# Shaping an antibody Fv against a RelE/StbE family toxin

The target is an addiction module toxin of the RelE/StbE family, from the Terrabacteria group. Its binding site spans helices, strands and loops, mixing hydrophobic patches with charged side chains. All structures and binding effects described here are computed, with none measured experimentally.

Target sequence: MHKLRINPMATEDLIEIRDYIMKELENPTAAVNVVRKIIESYEQLKEFPMLGVDLSTKVNVQTDFRYLVSGSYIVFYQADNESVSIYRILYARRDYLKILFPNEVDID

Starting antibody Fv: VH: QVQLVQSGAEVKKPGSSVKVSCKASGYTFTDYFMSWVRQAPGQGLEWIGGILTLLGEPNYNAKFQGRVTITVDKSTTTAYMELSSLRSEDTAVYFCARWLPDPSEEGMDVWGQGTTVTVSS VL: DIQMTQSPSSLSASVGDRVTITCKASQSIGKVLAWYQQKPGKAPKFLIYAASSLESGVPDRFSGSGSGTDFTLTISSLQPEDFATYFCQQSYFETTTFGQGTKLEIK

Modelled complex:
């Protein structure tokens, strides 16, 4: 099994997702369930690190990111021979490419 | 101006398939989720599914799983919905609609004009 | 799936009346509720998001309220152009469902 590493920014993303659903949407049950489902989805990567889709096939930016879709959220990660690094967890209907690649001018 | 223009009306026989197109203009196509919604005569609105336009990742209502395929062509800023194994109950007006990209503003703000699909023998 | 139930199914009212339409979710959806207006032969028009926020260009006689499971759309002084069918929509989680609609007829 690969070691699972959570980038501090991805931890902040999960907290923001939970807090948004709990506070702005006023739905604490959904907040717990959404976060749990996201965590369960990326825990699979310990056994199947290549389960996600290669992001470079979807965008015209050079990248080694892969992604999983969990409901309305996308888990962006990188994998090597020994570990999987969860980089960001972002709302699927936002402009996540500007968040991932802030210095790129024209991302398809 | 933001616009969604759909393909024309279709008359189909039971057991066949239909593919409806939705051409987007006036905005960055890949920034918005695209949904498909239908309305049978005299009936309410029913969400069929949608697609993350940038990644090409579809999401389907379980009722249509196995019969529907939603795709996009980023180069022509066009979304497609194909429904197979048509039945008379699939007679409806089919709409595309873009989804607002902010989770605080969930809703479909721009709709296509609708495509009437009639299934009859 | 989250079921959305609207009440009433139809109603008749006069110009100038205050009209209230309700929408009930089978489980809590917080504030993730939109309202649409649809005139015959037309696509739906987006009115309200997040239960109570008016979309740009929507007249201020429209208002929405509610959170959790119980939501209302109010038209404070009905106008002739408000004759339409109104739909609520939940879009929480991975899927979306609409209420069955409320047909508003002008007396």
């Amino acid at each position: 099994m690969h070691k699972l590493r959570i980038n501090p920014m991805a931890t902040e993303d999960l907290i923001e997702i939970r807090d948004y659903i709990m506070k702005e949407l006023e739905n604490p049950t959904a907040a717990v369930n959404v976060v749990r489902k996201i965590i369960e989805s990326y825990e699979q990567l310990k056994e199947f690190p290549m389960l996600g889709v290669d992001l470079s096939t979807k965008v015209n930016v050079q990248t080694d990111f892969r992604y999983l879709v969990s409901g309305s959220y996308i888990v962006f990660y990188q994998a090597d021979n020994e570990s999987v690094s969860i980089y960001r967890i972002l709302y699927a209907r936002r402009d996540y490419l500007k968040i991932l690649f802030p210095n790129e001018v024209d991302i398809d | 101006q933001v616009q969604l223009v759909q393909s024309g009306a279709e008359v189909k026989k039971p057991g066949s398939s239909v593919k409806v197109s939705c051409k987007a203009s006036g905005y960055t196509f890949t920034d918005y989720f695209m949904s498909w919604v239908r309305q049978a005569p005299g009936q309410g609105l029913e969400w069929i599914g949608g697609i993350l336009t940038l990644l090409g990742e579809p999401n389907y209502n379980a009722k249509f799983q196995g019969r529907v395929t939603i795709t996009v062509d980023k180069s022509t800023t066009t979304a497609y919905m194909e429904l197979s194994s048509l039945r008379s109950e699939d007679t409806a007006v089919y709409f595309c609609a873009r989804w607002l990209p902010d989770p605080s503003e969930e809703g479909m703000d721009v709709w296509g004009q609708g495509t009437t699909v009639t299934v009859s023998s | 799936d989250i079921q959305m139930t609207q009440s009433p199914s139809s109603l008749s009212a006069s110009v100038g009346d205050r009209v209230t339409i309700t929408c009930k979710a089978s489980q809590s959806i917080g504030k993730v509720l939109a309202w649409y207006q649809q005139k015959p032969g037309k696509a739906p028009k987006f009115l309200i998001y997040a239960a109570s926020s008016l979309e740009s260009g929507v007249p201020d006689r429209f208002s929405g309220s509610g959170s959790g499971t119980d939501f209302t759309l109010t038209i404070s002084s009905l106008q002739p152009e408000d004759f339409a069918t109104y739909f609520c929509q939940q879009s929480y989680f991975e899927t979306t469902t609409f209420g069955q609609g409320t047909k508003l007829e002008i007396k």

Residues are numbered sequentially along each chain, without an antibody numbering scheme. In the starting model, heavy-chain CDR-H2 lies against target Lys58, Tyr67 and Tyr96, while CDR-H1 and CDR-H3 meet at target Arg93. The light-chain loops reach target Leu25, Ala30 and Lys37. Each step makes a change to the running best, initially the starting design, and is compared with it.

## The light-chain loops and the edge of CDR-H3

Step 1, light-chain p.Glu94Thr, is strongly disfavored by the calculation. In CDR-L3, Glu94 forms a salt bridge with target Lys37 and rests against target Gly71. The variant cannot be placed reliably on the target. Threonine is short and uncharged, so loss of the salt bridge is a likely cause.

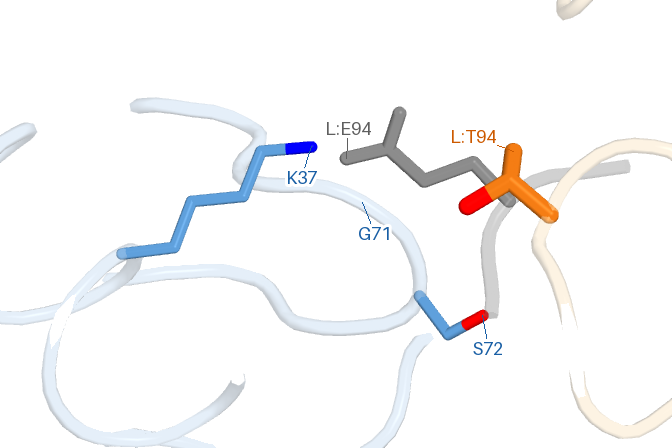
Light-chain p.Glu94Thr near target Lys37, Gly71 and Ser72, with the old side chain in gray, the new one in orange and target residues in blue. The close-ups each come from a single predicted structure, whose polar contacts are dashed; some don't hold up in repeat predictions, and the text doesn't count them.

In step 2, light-chain p.Gly30Arg ranks lower. Gly30, in CDR-L1, only grazes target Leu25, and the arginine variant has no dependable binding geometry. A long, charged side chain may be hard to accommodate where the loop passes the target.

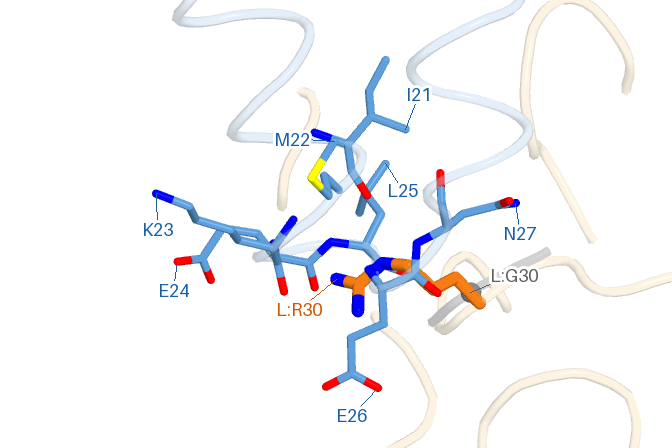
Light-chain p.Gly30Arg laid onto the earlier design's pose, beside target residues Ile21 through Asn27.

Step 3, light-chain p.Glu94Gln, is predicted to be deleterious. Glutamine keeps the length of glutamate and can form hydrogen bonds, but it cannot make a salt bridge with target Lys37. The resulting complex is uncertain. Taken with the larger penalty for threonine, this suggests that charge matters here and that side-chain reach may also contribute.

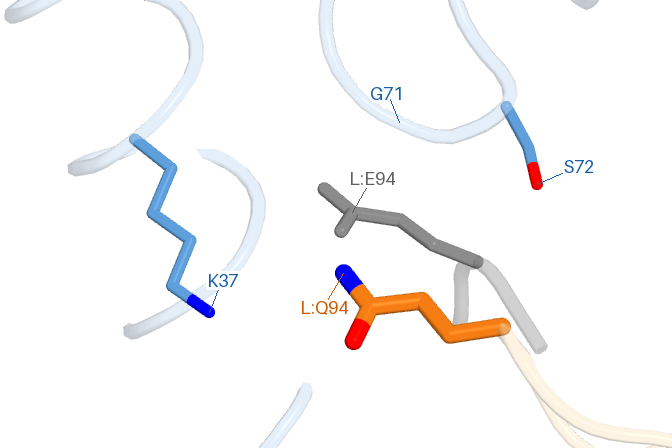
Light-chain p.Glu94Gln with target Lys37, Gly71 and Ser72.

With heavy-chain p.Asp102Glu in step 4, the modelled interface deteriorates. Asp102, in CDR-H3, has no persistent target contact, and the variant yields no trustworthy pose, so contacts do not explain the result. Even a change that preserves charge can carry a cost.

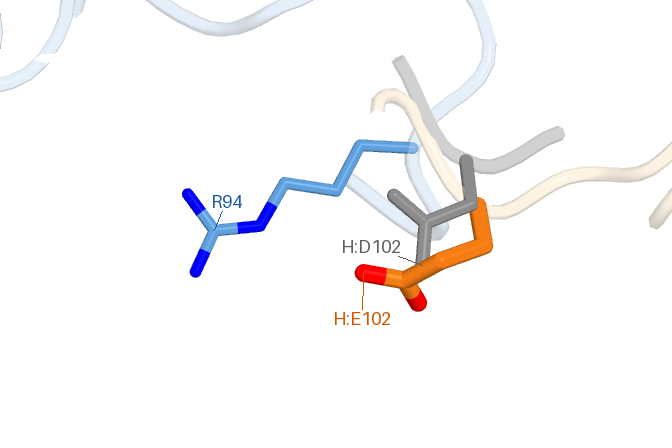
Heavy-chain p.Asp102Glu near target Arg94.

## CDR-H2 and the surface around target Tyr67

Step 5, heavy-chain p.Leu55Ile, ranks far lower. Heavy-chain Leu55 nestles among target Lys58, Tyr67 and Tyr96, and its backbone hydrogen-bonds to that lysine. With isoleucine, the binding mode is unresolved. The two side chains are equal in size, but isoleucine branches closer to the backbone, which suggests that this site is sensitive to shape.

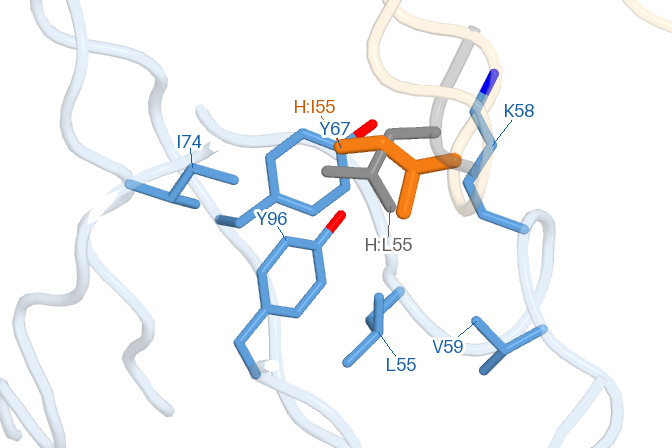
Heavy-chain p.Leu55Ile among target Lys58, Tyr67, Ile74 and Tyr96.

Heavy-chain p.Leu55Phe, in step 6, is predicted to be strongly deleterious. No reliable arrangement replaces the leucine's contacts with target Lys58, Tyr67 and Tyr96. Phenylalanine is also hydrophobic, but its rigid ring is probably a poor fit for the space between them.

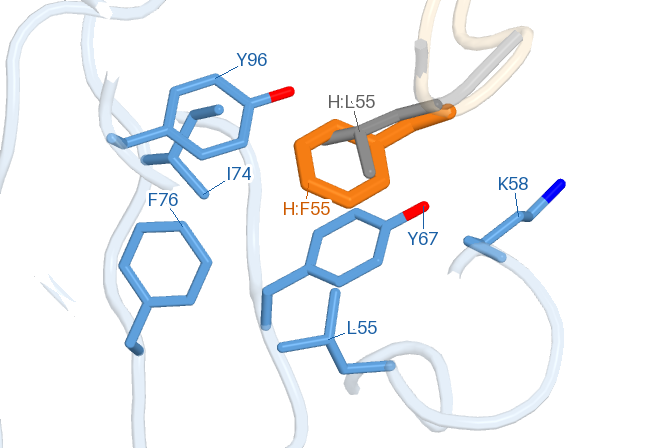
Heavy-chain p.Leu55Phe with target Lys58, Tyr67, Phe76 and Tyr96.

Step 7 makes heavy-chain p.Leu52Lys, which the calculation disfavors. Leu52 lies against target Ala92, whereas the placement of the lysine variant is uncertain. Alanine offers only a methyl group, so a charge brought beside it may lose contact with water without gaining a partner.

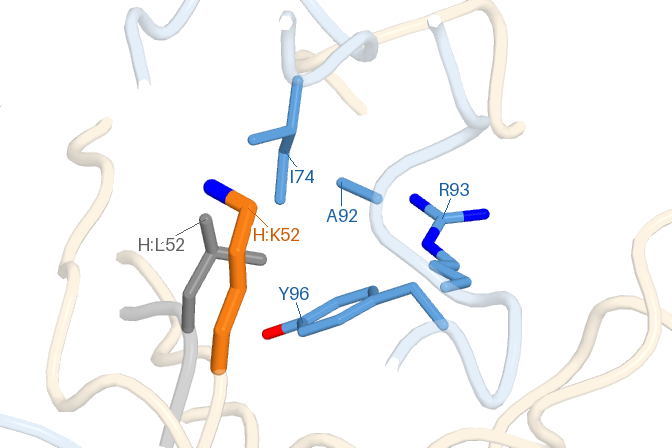
Heavy-chain p.Leu52Lys near target Ile74, Ala92, Arg93 and Tyr96.

In step 8, heavy-chain p.Glu57Ile makes the modelled interface deteriorate sharply. Glu57 hydrogen-bonds to target Tyr67 and lies along both that ring and target Val69. The variant has no well-defined pose. Isoleucine could supply nonpolar surface, but its side chain cannot accept a hydrogen bond, which may account for the penalty.

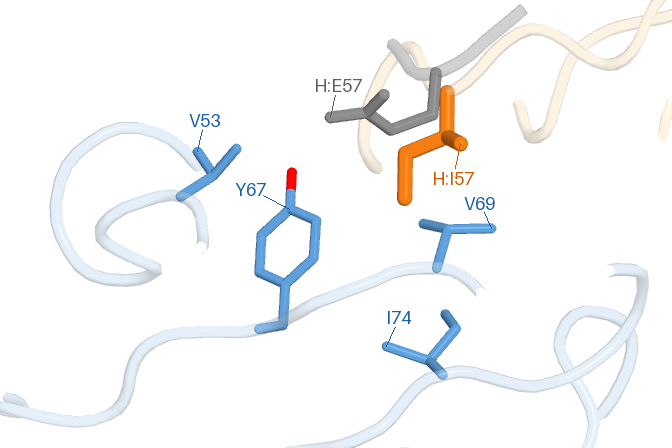
Heavy-chain p.Glu57Ile beside target Val53, Tyr67, Val69 and Ile74.

## The light chain around target Leu25

Step 9, light-chain p.Tyr92Glu, is predicted to be roughly neutral, and the starting design remains the running best. Tyr92, in CDR-L3, touches target Leu25 and Ala30, while glutamate makes no lasting target contact. The ring therefore seems to bring little net benefit despite its contacts.

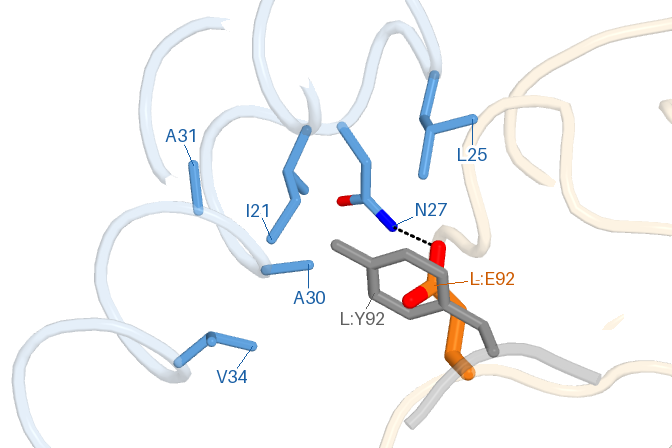
Light-chain p.Tyr92Glu near target Ile21, Leu25, Ala30 and Val34.

Step 10, light-chain p.Tyr92Val, is strongly favored by the calculation and becomes the running best. Valine keeps the contact with target Leu25 and gives up the one with Ala30. Nearby, light-chain Gly30 gains a backbone-to-backbone hydrogen bond with target Leu25. A compact hydrophobic residue plausibly lets the loops settle closer than tyrosine does, while preserving packing that glutamate loses.

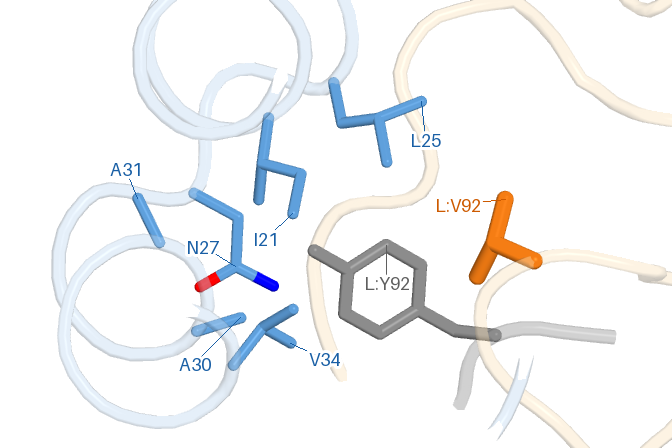
Light-chain p.Tyr92Val near target Ile21, Leu25, Ala30 and Val34.

In step 11, light-chain p.Gly30Asn ranks far below the new running best. Asparagine touches target Glu24 and Leu25, but the backbone hydrogen bond to Leu25 disappears, and light-chain Phe93 loses contact with target Val34. As with arginine, the likely lesson is that this position needs the small size or backbone freedom of glycine.

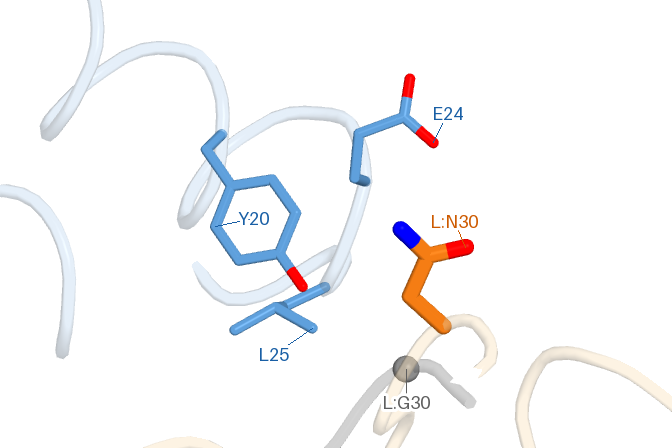
Light-chain p.Gly30Asn beside target Tyr20, Glu24 and Leu25.

## The packing surfaces of CDR-H2 and CDR-L1

Step 12 introduces heavy-chain p.Leu55Asp, and the modelled interface deteriorates greatly. Leucine fits against target Lys58, Tyr67 and Tyr96, while the aspartate variant cannot be positioned with confidence. A nearby lysine might seem to invite an acid, but lost hydrophobic packing and burial of a charge probably outweigh any attraction.

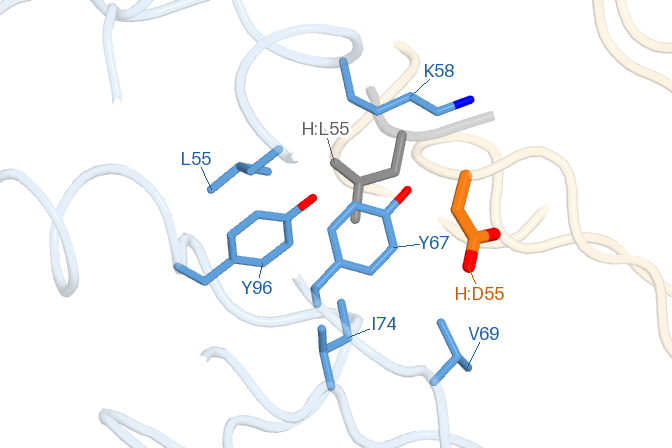
Heavy-chain p.Leu55Asp among target Lys58, Tyr67, Val69 and Tyr96.

Light-chain p.Val32Ala, in step 13, is disfavored by the calculation. Val32, in CDR-L1, leans on target Leu25, whereas alanine maintains no contact with the target. The backbone hydrogen bond between light-chain Gly30 and target Leu25 is also lost, suggesting that the valine helps hold the loop in position.

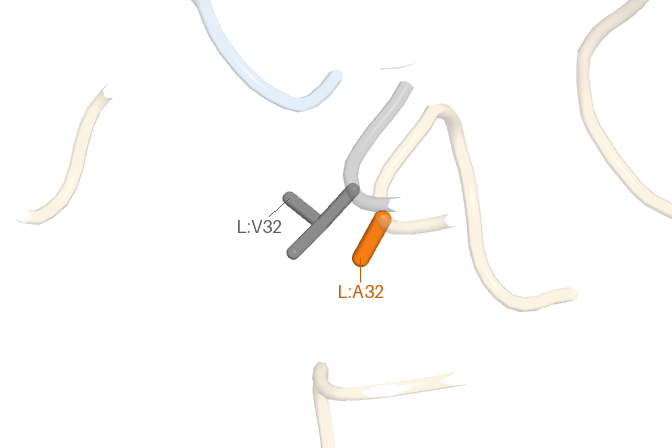
Light-chain p.Val32Ala with the old binder laid onto the new pose and no target residue near enough to be drawn.

Step 14, heavy-chain p.Glu57Tyr, ranks much lower. Glutamate engages target Tyr67 and Val69, but no dependable complex emerges with tyrosine. Its hydroxyl can form hydrogen bonds, though at the end of a bulky ring. Together with the isoleucine result, this points to a preference for a flexible carboxylate that can meet target Tyr67.

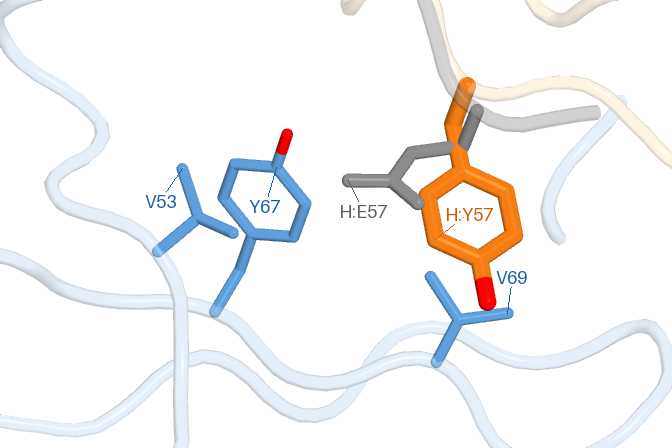
Heavy-chain p.Glu57Tyr beside target Val53, Tyr67 and Val69.

Step 15 repeats heavy-chain p.Leu55Ile, now alongside light-chain Val92, and the change is predicted to be deleterious. This time the new contacts can be read. Isoleucine still touches target Lys58 and Tyr67, but it loses the packing against Tyr96 and the backbone hydrogen bond to Lys58. The penalty is smaller than in step 5 and supports the same inference about shape.

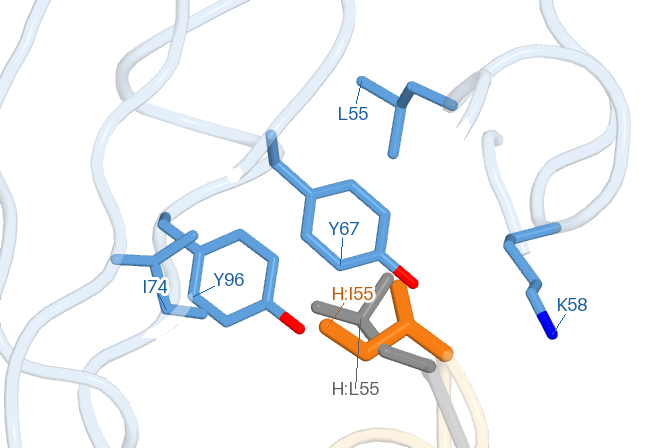
Heavy-chain p.Leu55Ile with target Leu55, Lys58, Tyr67, Ile74 and Tyr96.

## The heavy chain around target Arg93

In step 16, heavy-chain p.Leu52Tyr ranks about level with the running best, so leucine stays. Tyrosine retains the contact with target Ala92 and adds one with Arg93, without a clear predicted gain. This position appears to tolerate a larger uncharged side chain more readily than lysine.

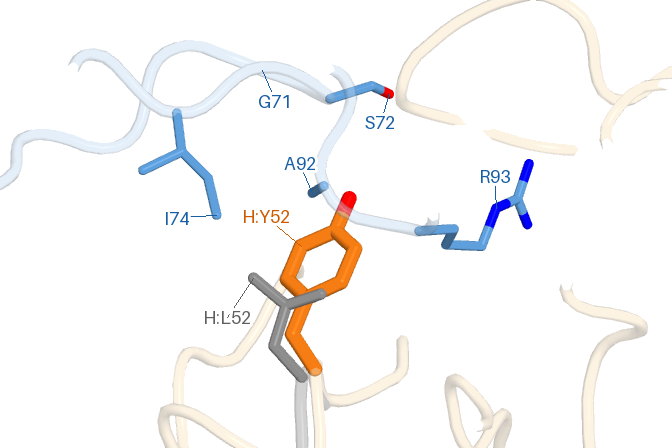
Heavy-chain p.Leu52Tyr near target Ser72, Ile74, Ala92 and Arg93.

Step 17, heavy-chain p.Trp99Tyr, is predicted to be beneficial and is carried forward. Either aromatic residue at this CDR-H3 position lies against target Arg93. The gains appear elsewhere: light-chain Ser28 now touches target Asn27, and light-chain Ser67 recovers a hydrogen bond to target Glu26 seen in the starting model. The smaller ring may let the whole Fv sit a little differently.

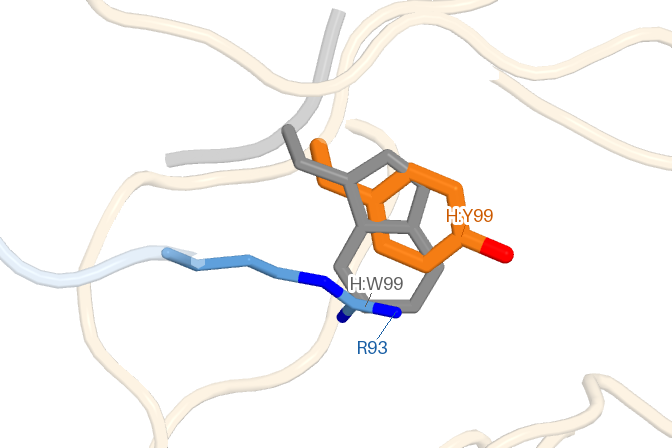
Heavy-chain p.Trp99Tyr beside target Arg93.

With heavy-chain p.Phe33Ser in step 18, the modelled interface improves, giving a new running best. In CDR-H1, serine contacts target Arg93, as phenylalanine does. Light-chain Ser91 gains a hydrogen bond from its backbone to that arginine, while the contact between light-chain Ser28 and target Asn27 is lost. Removing the ring may give the arginine room to reach a polar partner.

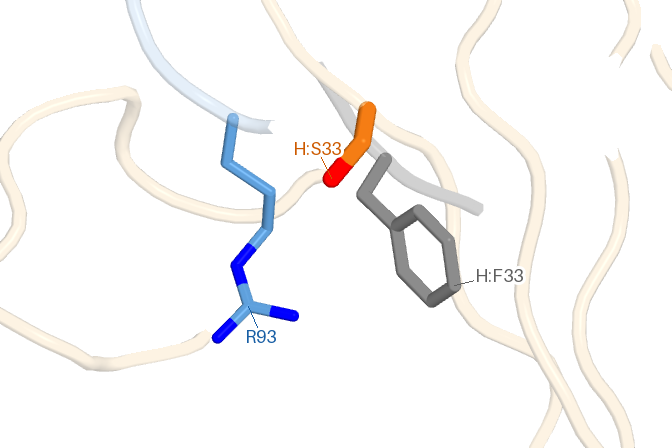
Heavy-chain p.Phe33Ser beside target Arg93.

## The whole interface

The best design overall carries light-chain p.Tyr92Val and heavy-chain p.Phe33Ser/p.Trp99Tyr. It ranks far higher than the start, and its interface is predicted with confidence.

Its sequence: VH: QVQLVQSGAEVKKPGSSVKVSCKASGYTFTDYSMSWVRQAPGQGLEWIGGILTLLGEPNYNAKFQGRVTITVDKSTTTAYMELSSLRSEDTAVYFCARYLPDPSEEGMDVWGQGTTVTVSS VL: DIQMTQSPSSLSASVGDRVTITCKASQSIGKVLAWYQQKPGKAPKFLIYAASSLESGVPDRFSGSGSGTDFTLTISSLQPEDFATYFCQQSVFETTTFGQGTKLEIK

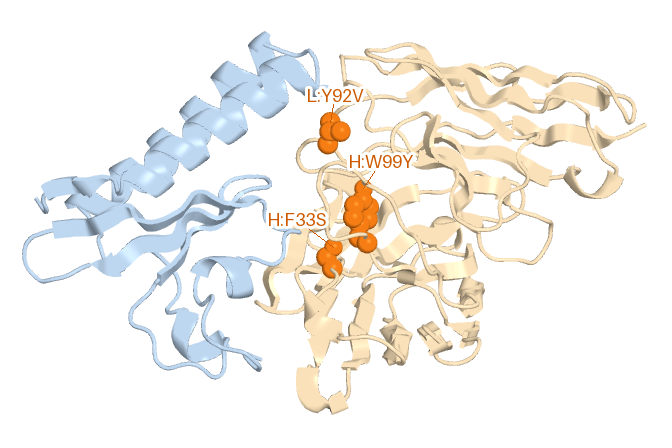
The whole final complex, with the target in pale blue, the binder in pale orange and the side chains that differ from the start as orange spheres.

Around target Tyr67 and Tyr96, the predictions favor a precise fit from CDR-H2. Heavy-chain position 55 does best with leucine, ahead of isoleucine, phenylalanine or aspartate, and heavy-chain Glu57 supplies a hydrogen bond to target Tyr67. Heavy-chain position 52 accepts leucine or tyrosine.

Around target Leu25, they favor compact hydrophobic side chains, with valines at light-chain positions 32 and 92, and glycine at position 30 for a close backbone approach. Light-chain position 94 is best left as glutamate, facing target Lys37.

Around target Arg93, they favor less bulk, with serine at heavy-chain position 33 and tyrosine at 99. Heavy-chain Glu106 forms a salt bridge with this arginine, and heavy-chain Leu54 and light-chain Phe93 add hydrophobic packing elsewhere, although no step tests these three.

The calculations argue against removing the acids at heavy-chain 57 and light-chain 94, putting lysine at heavy-chain 52, lengthening heavy-chain Asp102, enlarging light-chain Gly30 or trimming light-chain Val32.